The target is the plasmid stabilization system protein ParE from Rhodobacterales.

Target sequence: MAAYHLTVSAEADVVGIWQYTAGTWSEAQAQIYHAELQTCFSRLAAGPFRSFEDVAPGLRSCRVGRHVVFWLAAAGEVPQVIAVLHERMDIFSRLADRLKATK

Starting nanobody, numbered sequentially along the chain: QVQLVESGGGLVQAGGSLRLSCAASGSSISDYLVGWYRQAPGKQRDFLAVIDENGRTDYADSVKGRFTISRDNAKNTAYLQMNSLKVEDTAVYYCAADDLDEERPPYWGQGTQVTVSS

Co-folded model of the target and the binder:
Amino acid sequence: MAAYHLTVSAEADVVGIWQYTAGTWSEAQAQIYHAELQTCFSRLAAGPFRSFEDVAPGLRSCRVGRHVVFWLAAAGEVPQVIAVLHERMDIFSRLADRLKATK
Amino acid sequence: QVQLVESGGGLVQAGGSLRLSCAASGSSISDYLVGWYRQAPGKQRDFLAVIDENGRTDYADSVKGRFTISRDNAKNTAYLQMNSLKVEDTAVYYCAADDLDEERPPYWGQGTQVTVSS
Repeated sequence: MAAYHLTVSAEADVVGIWQYTAGTWSEAQAQIYHAELQTCFSRLAAGPFRSFEDVAPGLRSCRVGRHVVFWLAAAGEVPQVIAVLHERMDIFSRLADRLKATK
Repeated sequence: QVQLVESGGGLVQAGGSLRLSCAASGSSISDYLVGWYRQAPGKQRDFLAVIDENGRTDYADSVKGRFTISRDNAKNTAYLQMNSLKVEDTAVYYCAADDLDEERPPYWGQGTQVTVSS
């Protein structure tokens, strides 16, 4: 049983980060960064977070390197990761699209 | 917003050593991956080494054991220590810095020439 769940969009974010890092630098660096993301995901339920309850019920975030992980927390469920976005992206616009996709 | 300037290149005898510097200005690169590439005349640009914000490194097989990448975040600078230089190491050496925003290319320096004579 997984400690978290990635939405289709969040999974695409992770794949994109891998592909860019491996293509630009090396597969070893992509593996390192991917492991940091996986570690973050496995600790979402119990780790520190920034609340975005005013944006959506249960919405939380935390940072990994240059990216921000957004997930939905709900009673009795594992964290549902909806986005992994670079800090310089238009986070508001992209997050709004992701929240529509999870309804 | 980030400008990179390489220095430390020059002419060196085979078997010798050089230390290249990559000085960043404009913004801190402490959260960036920083690395080195080189390009010899008529050849494609080759990856050499990368160091992440936590000091973890990777190297191309061709330079592993001879080259060492490092960083000094207090000076906003990265280095490439090149030992046991060979004639085939002759190239223009470029540093690059990247925050893994796939929608923006890495920042690149202008390059510094390294020439290894036998």

Every structure and binding effect described here was computed, not measured.

## Leu33→Tyr and Glu53→Phe

Let's talk about Leu33→Tyr and Glu53→Phe. In the binder's CDR1, Leu33 rested on target Trp25, while Glu53 in CDR2 formed a salt bridge with target Arg66 but sat near the like-charged Glu36. The pair helped predicted binding, and this mutant became the reference, the design to beat.

Binder Tyr33 touched target Trp25 and Gln29, and Phe53 lay against target Tyr33 and Arg66. Added aromatic packing and less repulsion may have outweighed the lost salt bridge.

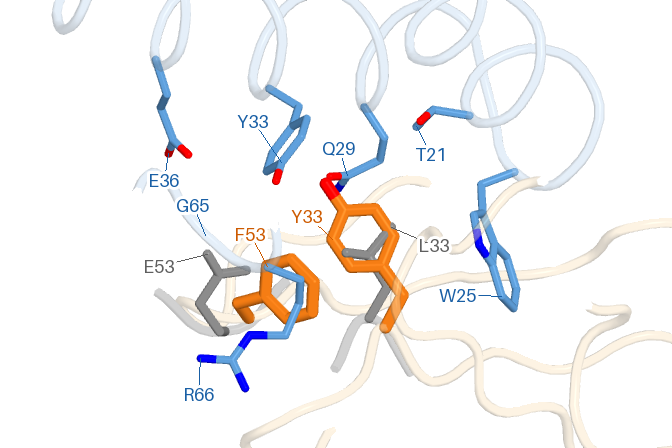
Leu33→Tyr and Glu53→Phe, with old side chains gray, new ones orange, and target residues including Trp25, Glu36 and Arg66 blue. Here and below, any dashes link polar atoms that lie close in one sampled model; the text counts only contacts that most of the models share.

## Val50→Ile and Glu103→Leu

Binder Val50 touched target Trp25 and Gln29; Glu103, in CDR3, touched target Met89 and paired with Arg94. With Val50→Ile and Glu103→Leu in place, predicted binding fell sharply. No reliable binding pose emerged, so crowding near Trp25 and loss of the salt bridge were only possible explanations.

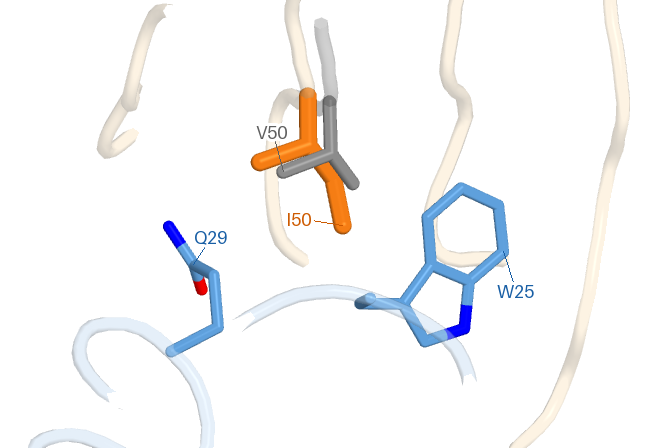
Val50→Ile beside target Trp25 and Gln29.

## Asp58→Lys

Asp58, in CDR2, hydrogen-bonded to target Ser26. Following Asp58→Lys, the nanobody was predicted to bind more weakly. Lysine lay along target Ala28, Gln29 and Ile32, but the Ser26 bond vanished, as did binder Arg56's backbone hydrogen bond to Gln29. The longer, positive side chain may have disturbed its neighbor.

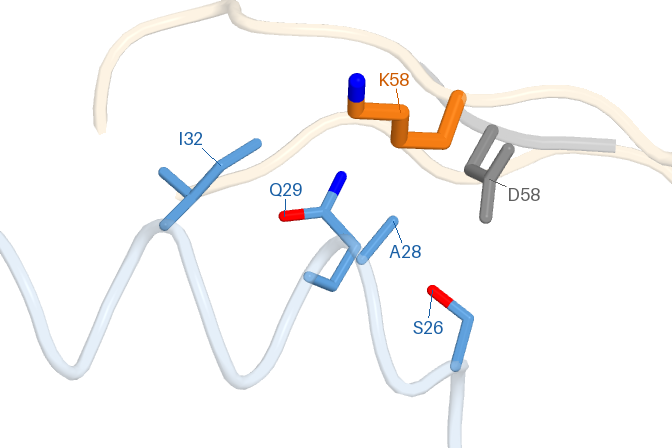
Asp58→Lys with target Ser26, Ala28, Gln29 and Ile32.

## Asp98→Tyr and Tyr107→Trp

Consider Asp98→Tyr and Tyr107→Trp, both in CDR3. Asp98 nestled against target Tyr20 and Trp25, hydrogen-bonding to both, while Tyr107 grazed target Arg88. The mutations badly hurt predicted binding. The nanobody could not be placed reliably, perhaps because a bulky ring could not fill aspartate's snug polar role.

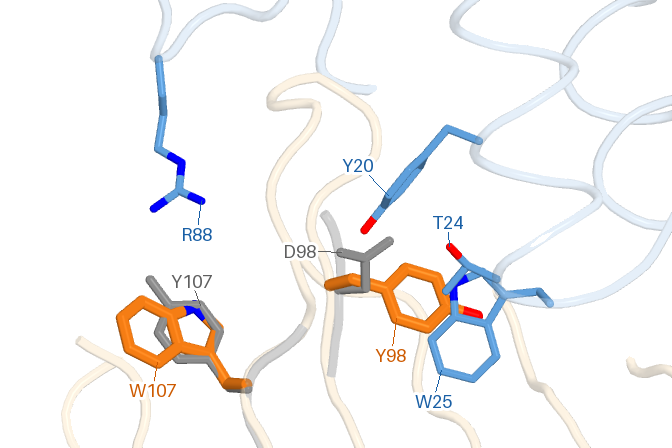
Asp98→Tyr and Tyr107→Trp, overlaid on the reference pose, with target Tyr20, Trp25 and Arg88.

## Asn54→Tyr

Asn54, in CDR2, only brushed target Glu36. With Asn54→Tyr in place, predicted binding stayed about level, and the reference was kept. Tyrosine merely skimmed target Gly65, apparently finding little surface to cover.

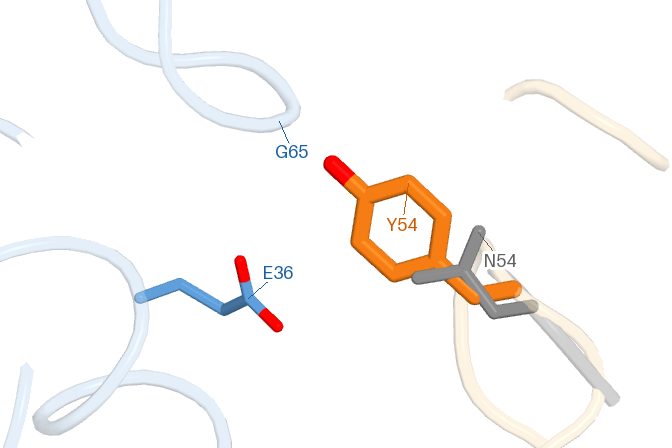
Asn54→Tyr near target Glu36 and Gly65.

## Asp101→Thr and Tyr107→Ala

Binder Asp101 leaned on target His86, and Tyr107 lightly touched target Arg88. Following Asp101→Thr and Tyr107→Ala, modelled binding was far weaker. There was no dependable pose to explain why. Threonine's branching or the loss of the tyrosine ring might have reshaped CDR3.

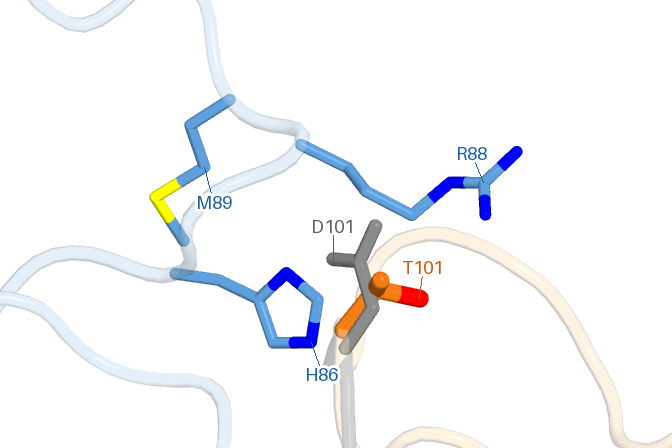
Asp101→Thr with target His86, Arg88 and Met89.

## Asp98→Trp

Let's look at Asp98→Trp, which changed only the binder aspartate bonded to target Tyr20 and Trp25. It severely hurt predicted binding and left no credible pose. This isolated position 98 as sensitive, probably because a small carboxylate can accept hydrogen bonds from those aromatic side chains where a large ring cannot fit.

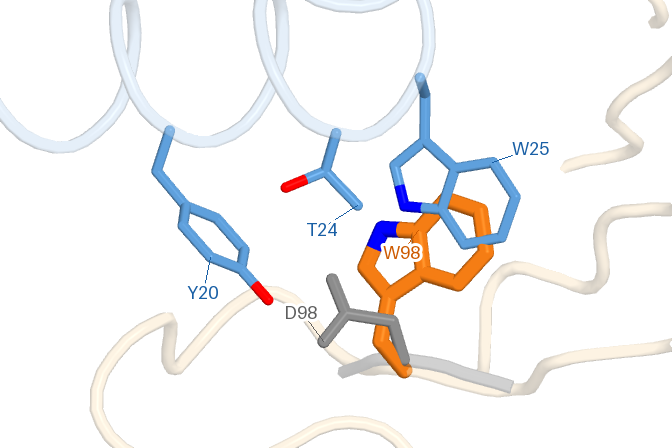
Asp98→Trp, overlaid on the reference pose, with target Tyr20, Thr24 and Trp25.

## Asp52→Thr and Glu102→Trp

Binder Asp52 touched target Gln29; Glu102 lay against target Gly16 and Tyr20 and hydrogen-bonded to Ile17's backbone. With Asp52→Thr and Glu102→Trp in place, predicted binding fell.

Thr52 still met Gln29, and Trp102 spread across target Gly16, Ile17, Tyr20 and Met89. However, the Ile17 bond disappeared, binder Arg56 lost its bond to Gln29, and binder Leu100 left target Thr21. The extra bulk may have unsettled the fit.

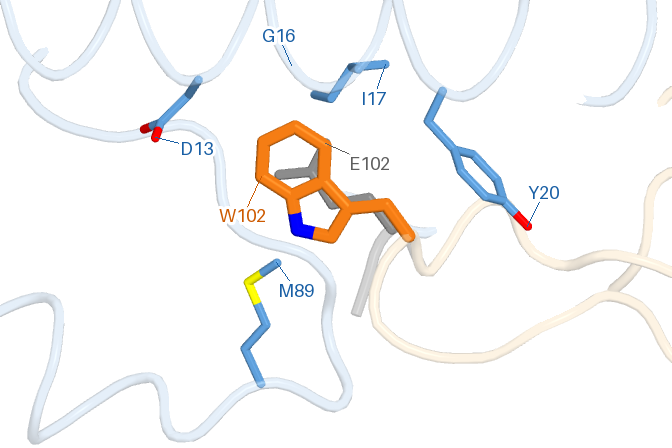
Glu102→Trp with target Gly16, Ile17, Tyr20 and Met89.

## Asp101→Asn

Now take Asp101→Asn, at the binder position resting on target His86. It helped predicted binding and joined the reference. Asparagine kept that contact, while neighboring Glu102 gained a hydrogen bond to target His67 and contact with Met89. Removing a charge while preserving shape may have let this very acidic loop settle better.

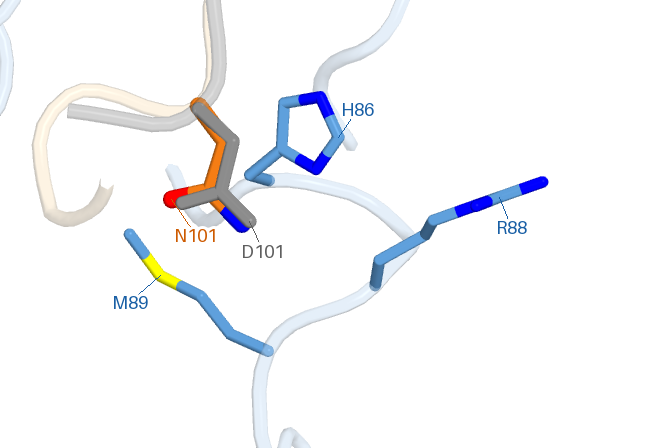
Asp101→Asn beside target His86, Arg88 and Met89.

## Glu102→Asp and Arg104→Val

Binder Glu102 now touched target Tyr20, Met89 and His67, and Arg104 made a backbone hydrogen bond to Tyr20. Following Glu102→Asp and Arg104→Val, the nanobody was expected to bind about as strongly as before, so the reference stood. Asp102 contacted target Gly16 and Tyr20, and Val104 preserved the backbone bond, which apparently did not require arginine.

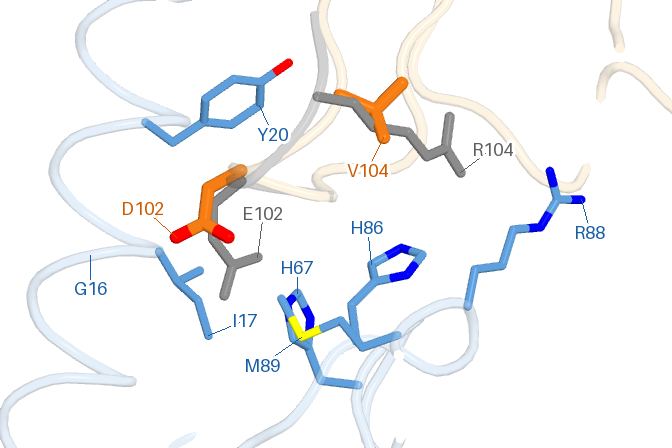
Glu102→Asp and Arg104→Val with target Gly16, Tyr20, His67 and Met89.

## Tyr33→Glu and Glu103→Lys

Binder Tyr33 sat against target Trp25 and Gln29, while Glu103 touched target Met89 and paired with Arg94. With Tyr33→Glu and Glu103→Lys in place, predicted binding plunged. The pose was uncertain, but either mutation was a plausible culprit: one put charge into an aromatic contact, and the other could repel Arg94.

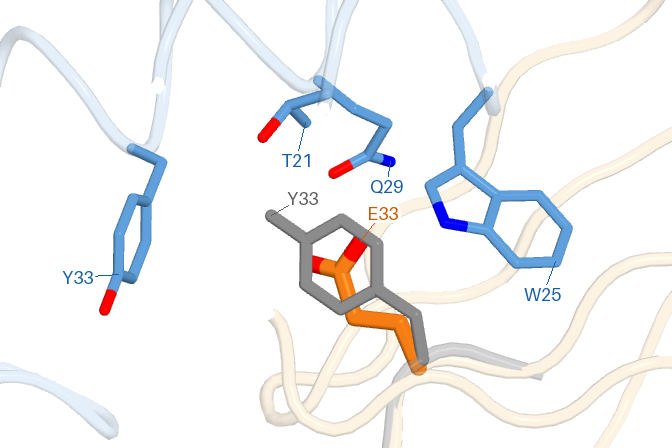
Tyr33→Glu, overlaid on the reference pose, with target Thr21, Trp25 and Gln29.

## Arg56→Ser

Arg56, in CDR2, touched target Ile32, formed a salt bridge with Glu36 and made a backbone hydrogen bond to Gln29. Following Arg56→Ser, the nanobody was predicted to bind more strongly, giving a new reference.

Only the backbone bond survived, so the contacts did not explain the gain. Possibly, holding a long, flexible arginine there cost more than it returned.

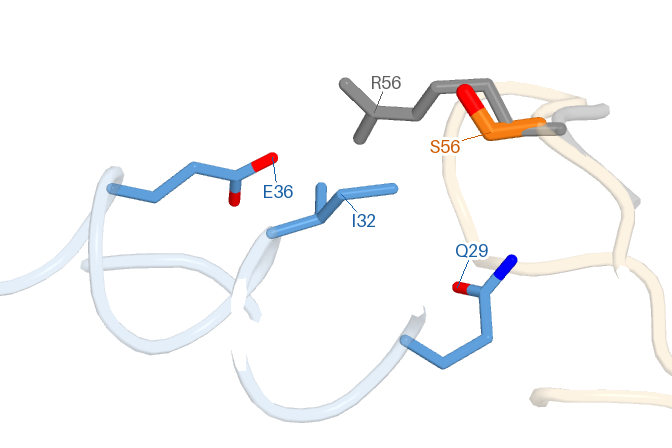
Arg56→Ser with target Gln29, Ile32 and Glu36.

## Tyr33→Leu and Phe53→Thr

Let's turn to Tyr33→Leu and Phe53→Thr. Binder Tyr33 rested on target Trp25, and Phe53 on target Tyr33 and Arg66. The mutations greatly hurt predicted binding, and no trustworthy pose remained. Leucine had been compatible with the starting interface, which hinted that threonine at 53 contributed, though it was not tested alone.

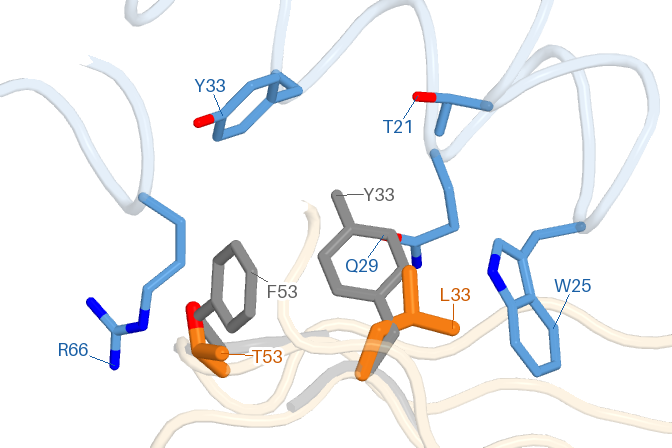
Tyr33→Leu and Phe53→Thr, overlaid on the reference pose, with target Trp25, Tyr33 and Arg66.

## Ser56→Lys

Binder Ser56 held a backbone hydrogen bond to target Gln29. With Ser56→Lys in place, computed binding fell. Lysine reached target Ile32 but lost that bond. Together with the arginine result, this suggested that long, positive side chains suited the position less than serine.

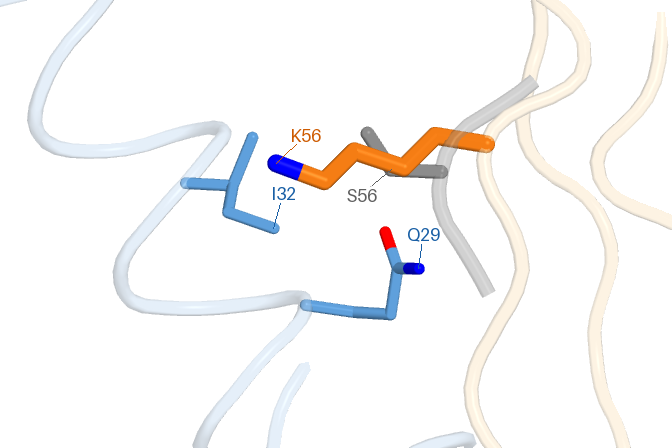
Ser56→Lys near target Gln29 and Ile32.

## Leu100→Met and Glu103→Trp

In CDR3, Leu100 sat among target Tyr20, Thr21 and Tyr33, while Glu103 engaged target Met89 and Arg94. Following Leu100→Met and Glu103→Trp, the nanobody was predicted to bind much more weakly.

Met100 no longer touched Tyr20, and Trp103 kept Met89 without the Arg94 salt bridge. Those losses likely outweighed gains elsewhere, including a salt bridge from binder Asp99 to target Arg88.

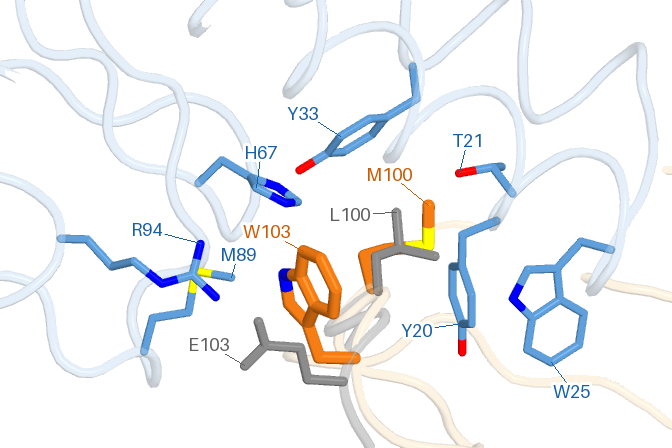
Leu100→Met and Glu103→Trp with target Tyr20, Tyr33, Met89 and Arg94.

## Leu100→Val and Glu103→Tyr

Consider Leu100→Val and Glu103→Tyr, which replaced the same binder partners of target Tyr20 and Arg94. They hurt predicted binding. Val100 touched target Tyr33 and His67 but missed Tyr20 and Thr21, while Tyr103 rested on Met89 and hydrogen-bonded to Arg94. Valine may have been too short, and a neutral bond only a partial substitute for a salt bridge.

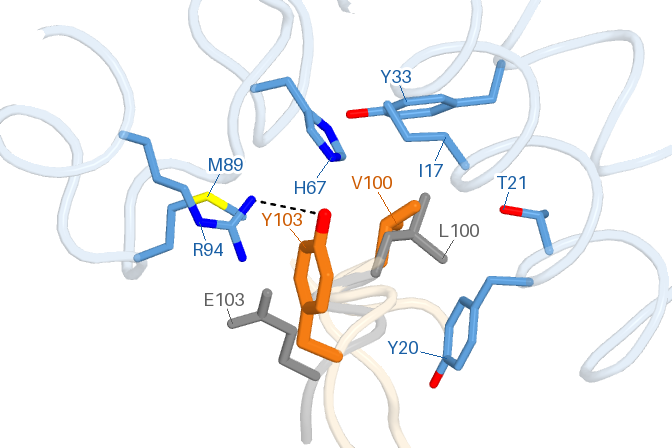
Leu100→Val and Glu103→Tyr with target Tyr20, Tyr33, His67 and Arg94.

## Glu102→Thr and Pro105→Ser

In this reference, binder Glu102 touched only target Tyr20, and Pro105 had no lasting target contact. With Glu102→Thr and Pro105→Ser in place, predicted binding rose, and both were carried forward.

Thr102 stayed on Tyr20, Ser105 grazed it, and binder Ala96 regained contact with target Trp25, although contacts with target Gln29 and Thr21 were lost elsewhere. These shifts offered no clear explanation; less charge or a freer CDR3 backbone may have helped.

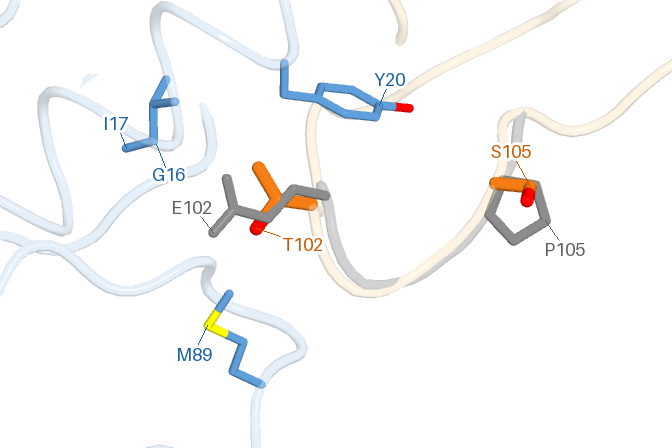
Glu102→Thr and Pro105→Ser with target Gly16, Ile17, Tyr20 and Met89.

## Asn54→Ser and Asp58→Ala

Binder Asn54 now hydrogen-bonded to target Glu36, and Asp58 to target Ser26. Following Asn54→Ser and Asp58→Ala, predicted binding was about as strong as before, and the reference was retained. Both bonds disappeared, perhaps offset by new contacts, including a hydrogen bond from binder Asp52 to target Gln29.

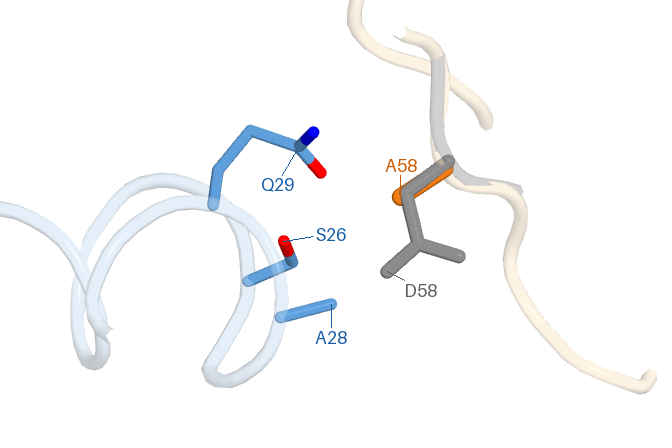
Asp58→Ala beside target Ser26, Ala28 and Gln29.

## What ParE wants from a binder

The best design combined Leu33→Tyr, Glu53→Phe, Arg56→Ser, Asp101→Asn, Glu102→Thr and Pro105→Ser. Its interface was modelled with confidence, and its predicted binding was far better than the starting nanobody's.

Final sequence: QVQLVESGGGLVQAGGSLRLSCAASGSSISDYYVGWYRQAPGKQRDFLAVIDFNGSTDYADSVKGRFTISRDNAKNTAYLQMNSLKVEDTAVYYCAADDLNTERSPYWGQGTQVTVSS

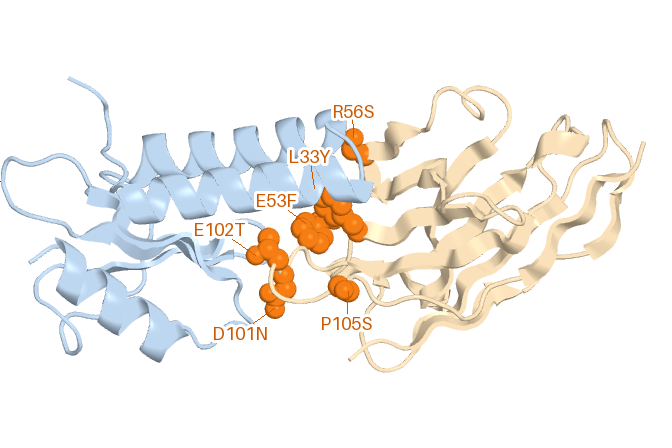
The final complex, with the target pale blue, the binder pale orange and the mutated side chains as orange spheres.

The predictions favored a binder built around the target's aromatic residues. Target Trp25 was surrounded by binder Tyr33, Tyr37, Phe47, Val50 and Ala96, while the small Asp98 hydrogen-bonded to both Trp25 and target Tyr20. Binder Leu100 spanned target Tyr20 and Tyr33, and an aromatic ring at binder position 53 covered target Tyr33 and Arg66.

They also favored acids with partners: binder Asp31, Asp99 and Glu103 paired with target Arg66, Arg88 and Arg94, respectively. Compact, neutral polar residues did best at binder positions 56 and 101 and, as a pair, at 102 and 105. Positions 54 and 104 appeared tolerant.

The clearest things to avoid in the binder were a large ring at 98 and lysine at 56 or 58. Every mutant that replaced Glu103, Leu100, Tyr33 or Tyr107 also lost predicted binding, though always with a second mutation that could share the blame.